The target was a carrier domain-containing protein from Nocardia, or possibly one domain of it. The site was a mostly helical surface where hydrophobic side chains lay among acidic ones, and the binder was a 74-residue minibinder. Every structure and binding outcome here was predicted, and none was measured.

Target sequence: MNRAEVVAEIFALIKRFLPEYEGGNDESISFTAAGVDSLTTVDLIVASESKFGVEIPDTELPKLTTVSDLADYVMQHESDESGAA

Starting binder: SSEEVRKRVYRILLLIVQNNPELKDIDEEDIEKVADIILEMIEDLEDEREGRRALRKISEETLFELLLEVKKKK

In silico complex, binder last:
Amino acid sequence: MNRAEVVAEIFALIKRFLPEYEGGNDESISFTAAGVDSLTTVDLIVASESKFGVEIPDTELPKLTTVSDLADYVMQHESDESGAA
Amino acid sequence: SSEEVRKRVYRILLLIVQNNPELKDIDEEDIEKVADIILEMIEDLEDEREGRRALRKISEETLFELLLEVKKKK
């Protein structure tokens, strides 16, 4: 997948878990600033691991504060772990 | 499984620690203590969906207060 497709899928997941999401398509807004609580953020992370075939270590999880951060992580690790799926 | 629910609980606690400067010096042992407390509060966990539903009954504020209390007791 290219980065634009990854970003679009992440927004789709957010809207699935939080249908009233008001952040639009701004990939740079932090999850907390967009009103995404810690439980919903973990739902997004777990769903992203499954959707993109990546593993997000607990040491990396606090660093992924925006859609952009998560998309970058997926792009960096999708090519390394594409055979895991 | 209880392992998947524990991992989800631990991840939630990590994010709460990340988002709250009052918790910045909390060590992993204290986070694990709170995770154990939460798992004991959430009985009859059959799968991840039941764990997620049970966790929503425990407010994020309650999780924060537990973390802060365990940190302060050291």

At the outset, the binder's first helix laid Arg11, Ile12 and Leu15 over the target's Leu39, Val42 and Leu61. Arg11 also formed salt bridges with target Glu49 and Asp58, while binder Arg8 and Arg56 paired with target Asp43. Each mutant was compared with the parent sequence, meaning the best design up to that point.

The mutant I12R+N19K+E48A was expected to bind about as well as the parent sequence. Binder Ile12 had rested on target Leu39 and Val42. Arginine kept Leu39 and hydrogen-bonded to Ser38, while binder Arg8 picked up Val42, perhaps compensating. The other substituted positions had hardly reached the target. Nothing was carried forward.

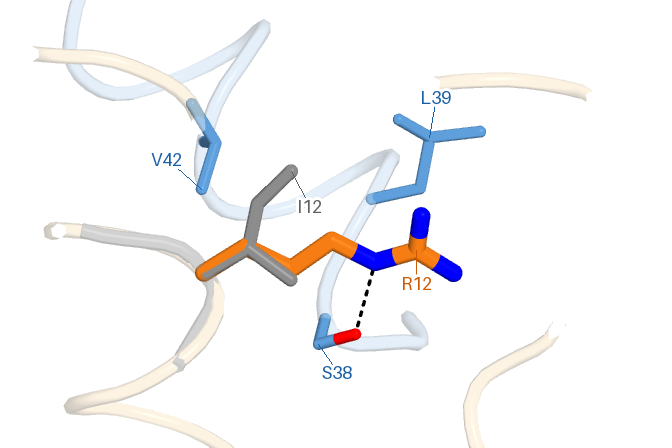
I12R beside target Ser38, Leu39 and Val42, with the old side chain gray, the new one orange and the target's residues blue. Throughout, dashed lines are the polar contacts of just the one model drawn; only those that persist from model to model count as bonds in the text.

With R11N+L15N+E48Y+R56M, the modelled interface deteriorated drastically. No reliable binding pose emerged, so the new contacts were unknown. The substitutions removed the charges that binder Arg11 and Arg56 had offered to target Glu49, Asp58 and Asp43, and put a polar amide where Leu15 had met Leu61. Any of these could have contributed.

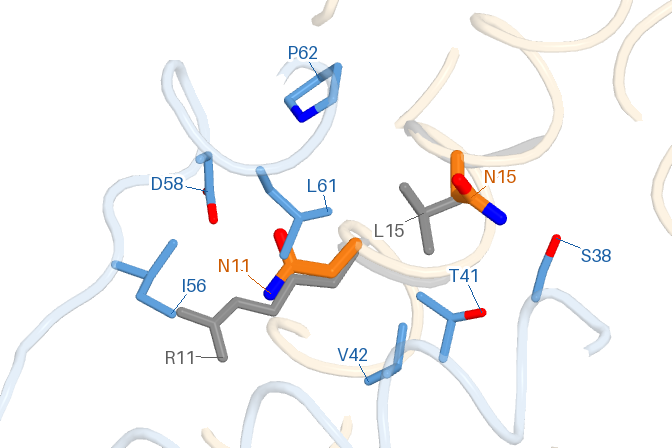
R11N and L15N, laid onto the earlier design's pose, near target Ser38, Thr41, Val42, Asp58 and Leu61.

K7R+R8Y+L45A+R52K was expected to be a stronger binder. Binder Lys7 had made no lasting contact, but arginine, with its longer reach and broad charged tip, bridged to target Glu55 and Asp58 and hydrogen-bonded to the Ile56 backbone. Tyr8 traded a salt bridge with target Asp43 for a hydrogen bond and laid its ring on Val42. Binder Lys52 now paired with Asp43, and Ala45 stayed clear. The added contacts at 7 and 8 were a plausible but unisolated cause. This became the parent sequence.

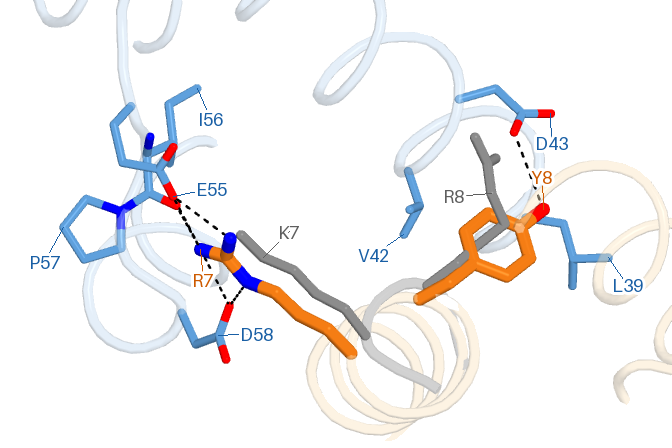
R8Y and K7R facing target Val42, Asp43, Glu55, Ile56 and Asp58.

L13G+G51S+K71A left the modelled interface about as good as before. None of these positions engaged the target in either form. Binder Glu60 settled against target Asp37 and Ser38 while Arg56 slipped off Leu39, and the parent sequence was retained.

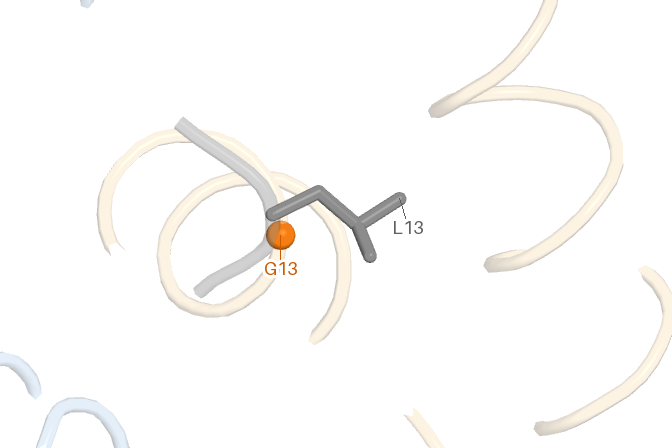
L13G, with no target residue close enough to draw.

For I12T+L14V+K33E+E61A, predicted binding was essentially unchanged. Binder Thr12 touched target Ser38 in place of Leu39 and Val42, and residue 14 shifted from Asp58 to Pro62. Positions 33 and 61 remained out of contact. Binder Arg56 regained a salt bridge with target Asp43, possibly offsetting the lost hydrophobic packing. The mutant was not kept.

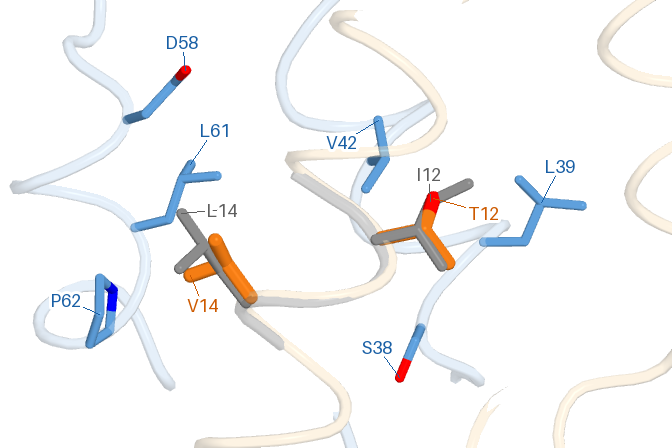
I12T and L14V near target Ser38, Leu39, Val42, Asp58 and Pro62.

The modelled interface improved with E46K+S59G+K71A. None of the substituted residues contacted the target, so any effect was presumably indirect, perhaps through the binder loops holding positions 46 and 59. Binder Leu14 gained target Pro62, Arg56 bridged to Asp43, and Glu60 nestled against Ser38 as Leu15 left it. These substitutions joined the parent sequence.

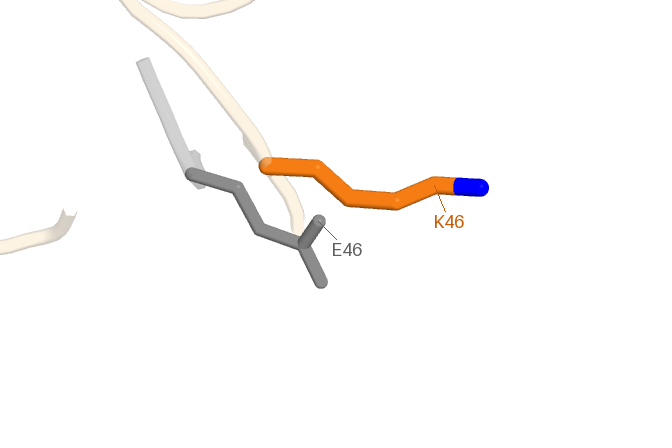
E46K, with no target residue within drawing range.

R7Q+I12T+L15V+E60M was expected to be a much weaker binder. Neutral Gln7 only grazed target Asp58, giving up arginine's salt bridges and backbone hydrogen bond. Binder Val15 no longer reached target Leu61, Thr12 lost Val42, and Met60 lacked glutamate's hydrogen bonds to Ser38. Since I12T had been tolerated in an earlier combination, the other substitutions were likelier causes.

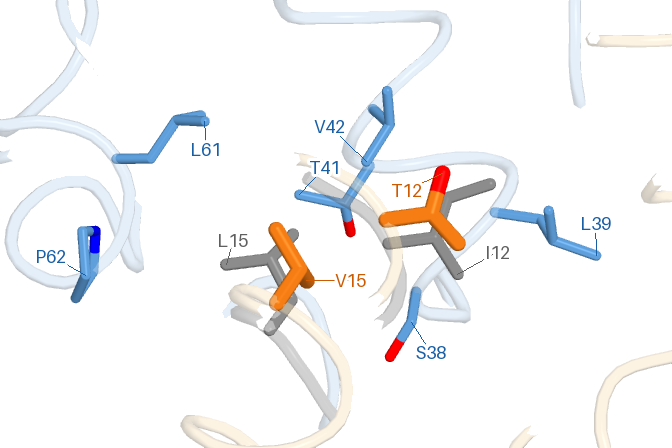
L15V and I12T against target Ser38, Leu39, Thr41, Val42 and Leu61.

Under R11M+I16H+R56V, the modelled interface deteriorated sharply. Binder Met11 still covered target Val42 and Leu61 and added Ile45, but lost the polar links to Glu49, Asp58 and the Ile56 backbone. Val56 gave up salt bridges to target Asp37 and Asp43 and a hydrogen bond to Thr40, while residue 16 stayed marginal. Binder Arg7 switched from Glu55 to Glu49. Hydrophobic contact apparently could not replace the charge pairing.

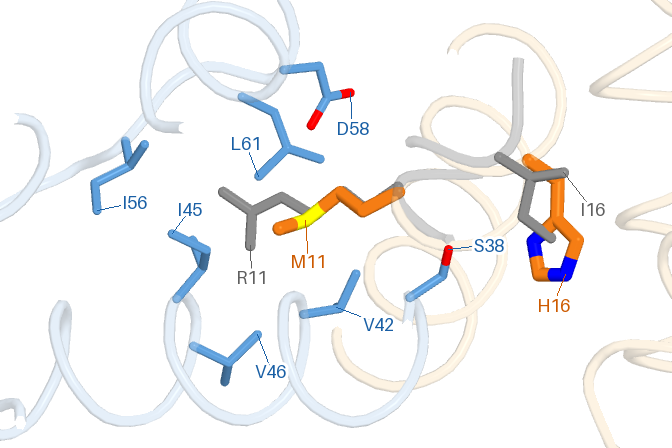
R11M and I16H near target Ser38, Val42, Ile45, Ile56, Asp58 and Leu61.

Next came I26L+A35R+R49E+K57E, which was expected to be a stronger binder. All these positions lay away from the target. Binder Tyr8 gained packing against target Asp43 and Lys52 lost its salt bridge there, which did little to explain the result. The mutant was adopted as the parent sequence.

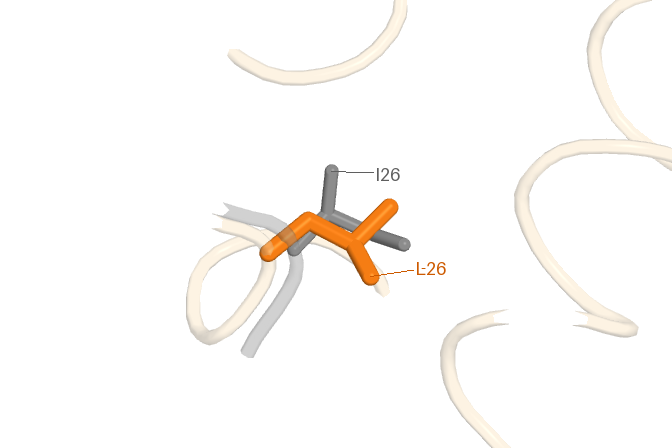
I26L, with no target residue near enough to show.

The modelled interface held steady with S2G+Y10F+Q18A. Binder Phe10 leaned on target Asp58 as tyrosine had, and Ala18 still met Pro62, suggesting that neither the hydroxyl nor the glutamine amide was needed. Position 2 made no contact. The parent sequence stood.

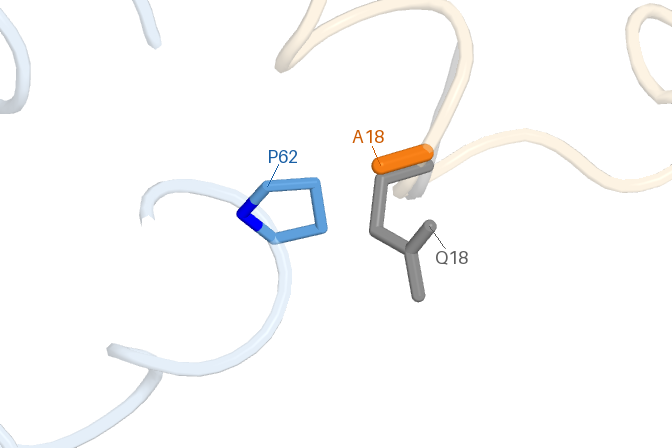
Q18A beside target Pro62.

R11N+Q18W+L55I gave a design expected to be a weaker binder. Binder Asn11 kept target Val42 and Leu61 and hydrogen-bonded to Asp58, but the short, neutral side chain lost arginine's salt bridges and its bond to the Ile56 backbone. Trp18 and Ile55 contacted much what their predecessors had, making position 11 the leading suspect. Binder Arg7 and Arg56 also let go of target Glu55 and Asp37, respectively.

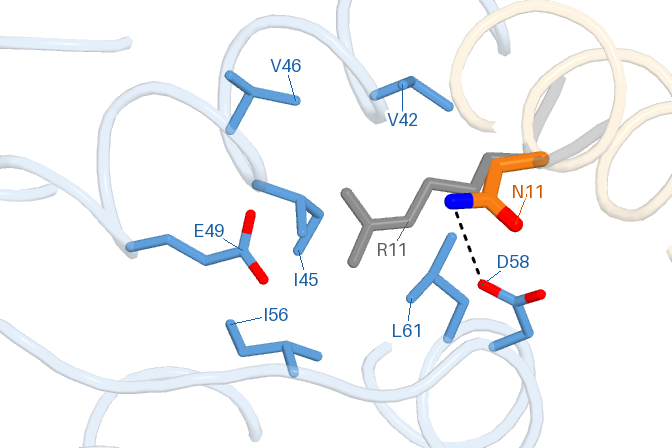
R11N among target Val42, Glu49, Ile56, Asp58 and Leu61.

When Y8R+I12L+L15T+I16S was introduced, the modelled interface deteriorated. Binder Arg8 kept target Val42 and formed a salt bridge with Asp43, Leu12 preserved isoleucine's contacts, and Ser16 remained peripheral. The smaller, more polar Thr15 touched target Ser38 and Thr41 but fell short of Leu61, a plausible cost. Elsewhere, binder Leu14 lost Pro62 and Arg56 lost Asp37.

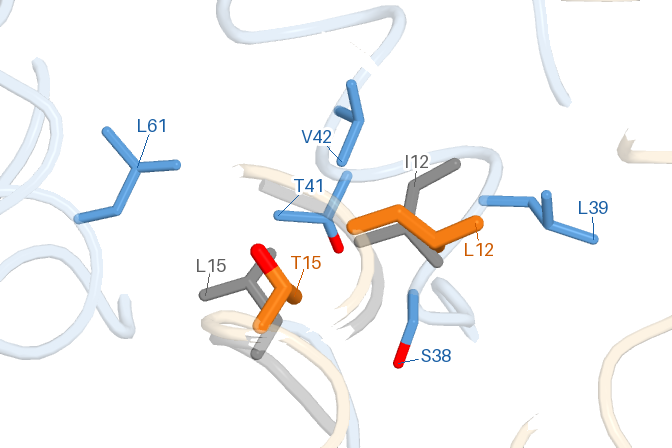
L15T and I12L over target Ser38, Leu39, Thr41, Val42 and Leu61.

A far weaker binder was expected from Y8N+L14D+L15Y+R56S. Binder Tyr15 actually spread further than leucine, adding target Ser38, Val42, Pro62 and a hydrogen bond to the Leu64 backbone. However, Asn8 pulled away from target Val42 and Asp43, Ser56 could not bridge to Asp37 or Asp43, and Asp14 traded packing for a negative charge near Asp58. Binder Arg7 and Tyr10 lost contacts too, so the tyrosine's own effect could not be separated.

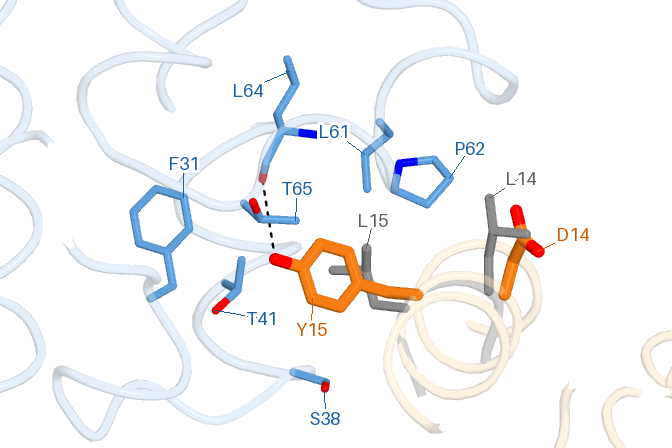
L15Y and L14D near target Ser38, Thr41, Leu61, Pro62 and Leu64.

L15H+Q18E+K52E+L55Q made the modelled interface deteriorate severely. Binder His15 hydrogen-bonded to target Ser38 and touched Val42 and Pro62, but abandoned Leu61. Glu18 stayed on Pro62, while Glu52 and Gln55 lost what faint contact their positions had. Binder Arg11 came off target Val42, and Arg56 off Asp37 and Leu39. Adding negative charge near this acidic surface may have compounded the losses.

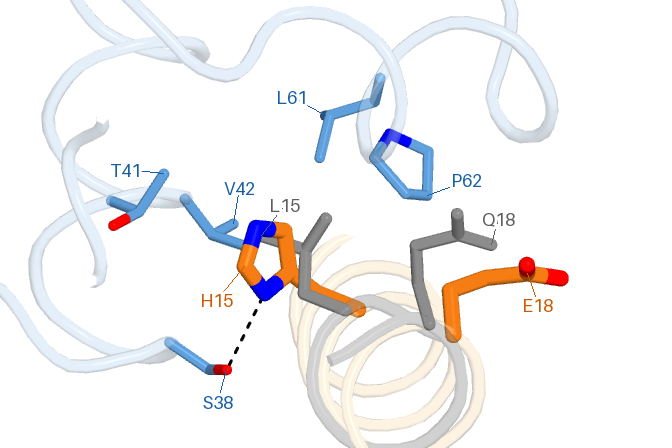
L15H and Q18E beside target Ser38, Thr41, Val42, Leu61 and Pro62.

The mutant R7V+Y8Q+L55M was expected to be a considerably weaker binder. Binder Val7 lost all of arginine's links to target Glu55, Ile56 and Asp58, and Gln8 only brushed Val42 and Asp43. Residue 55 skimmed target Leu39 as before, which pointed to positions 7 and 8 together. A restored salt bridge from binder Lys52 to Asp43 evidently did not compensate.

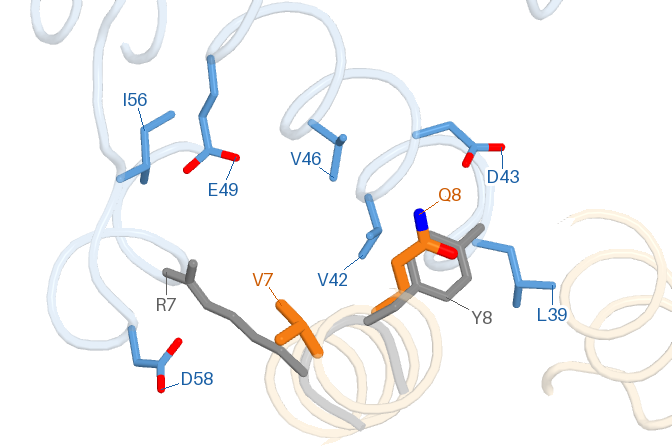
Y8Q and R7V facing target Val42, Asp43, Ile56 and Asp58.

With Y8L+I12V+I16V+R56E, the modelled interface deteriorated. Binder Leu8 could not hydrogen-bond to target Asp43 and scarcely met Val42. Glu56 still rested on target Leu39, but its reversed charge ruled out salt bridges with Asp37 and Asp43, although binder Lys52 paired with the latter. The valines at 12 and 16 kept their predecessors' contacts, so positions 8 and 56 were the likelier causes.

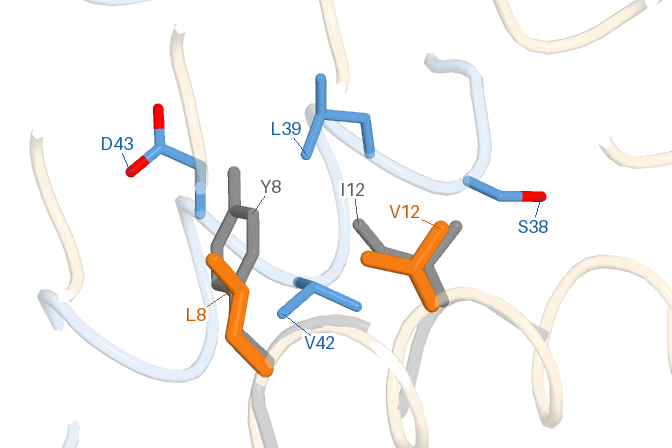
I12V and Y8L near target Ser38, Leu39, Val42 and Asp43.

The best design overall combined K7R+R8Y+L45A+R52K, E46K+S59G+K71A and I26L+A35R+R49E+K57E. It was expected to be a far stronger binder than the starting design, and its interface was predicted with confidence.

Final binder: SSEEVRRYVYRILLLIVQNNPELKDLDEEDIEKVRDIILEMIEDAKDEEEGKRALREIGEETLFELLLEVAKKK

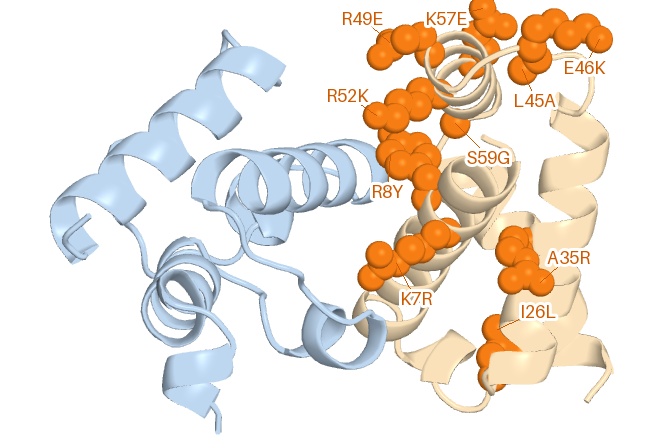
The whole final complex, with the target pale blue, the binder pale orange and side chains that differ from the start as orange spheres.

The predictions favored a hydrophobic center flanked by arginines, although the substitutions came in groups and single-position preferences remained inferences. On the binder, Arg7 served target Glu55 and Asp58, Arg11 served Glu49 and Asp58, and both hydrogen-bonded to the Ile56 backbone. Arg56 covered Asp37 and Asp43 on the other flank. Between them, Tyr8 combined packing on target Val42 with a hydrogen bond to Asp43, and Leu15 fitted against Thr41 and Leu61. Every mutant that replaced one of these residues was predicted to bind more weakly.

Binder positions 10, 12, 14 and 18 looked more forgiving, and Glu60 supplied hydrogen bonds to target Ser38 despite lying near Asp37. The predictions argued against neutralizing or reversing the arginines' charge, replacing the ring at 8, putting smaller or polar side chains at 15, and, more tentatively, adding acidic residues that face the target's own.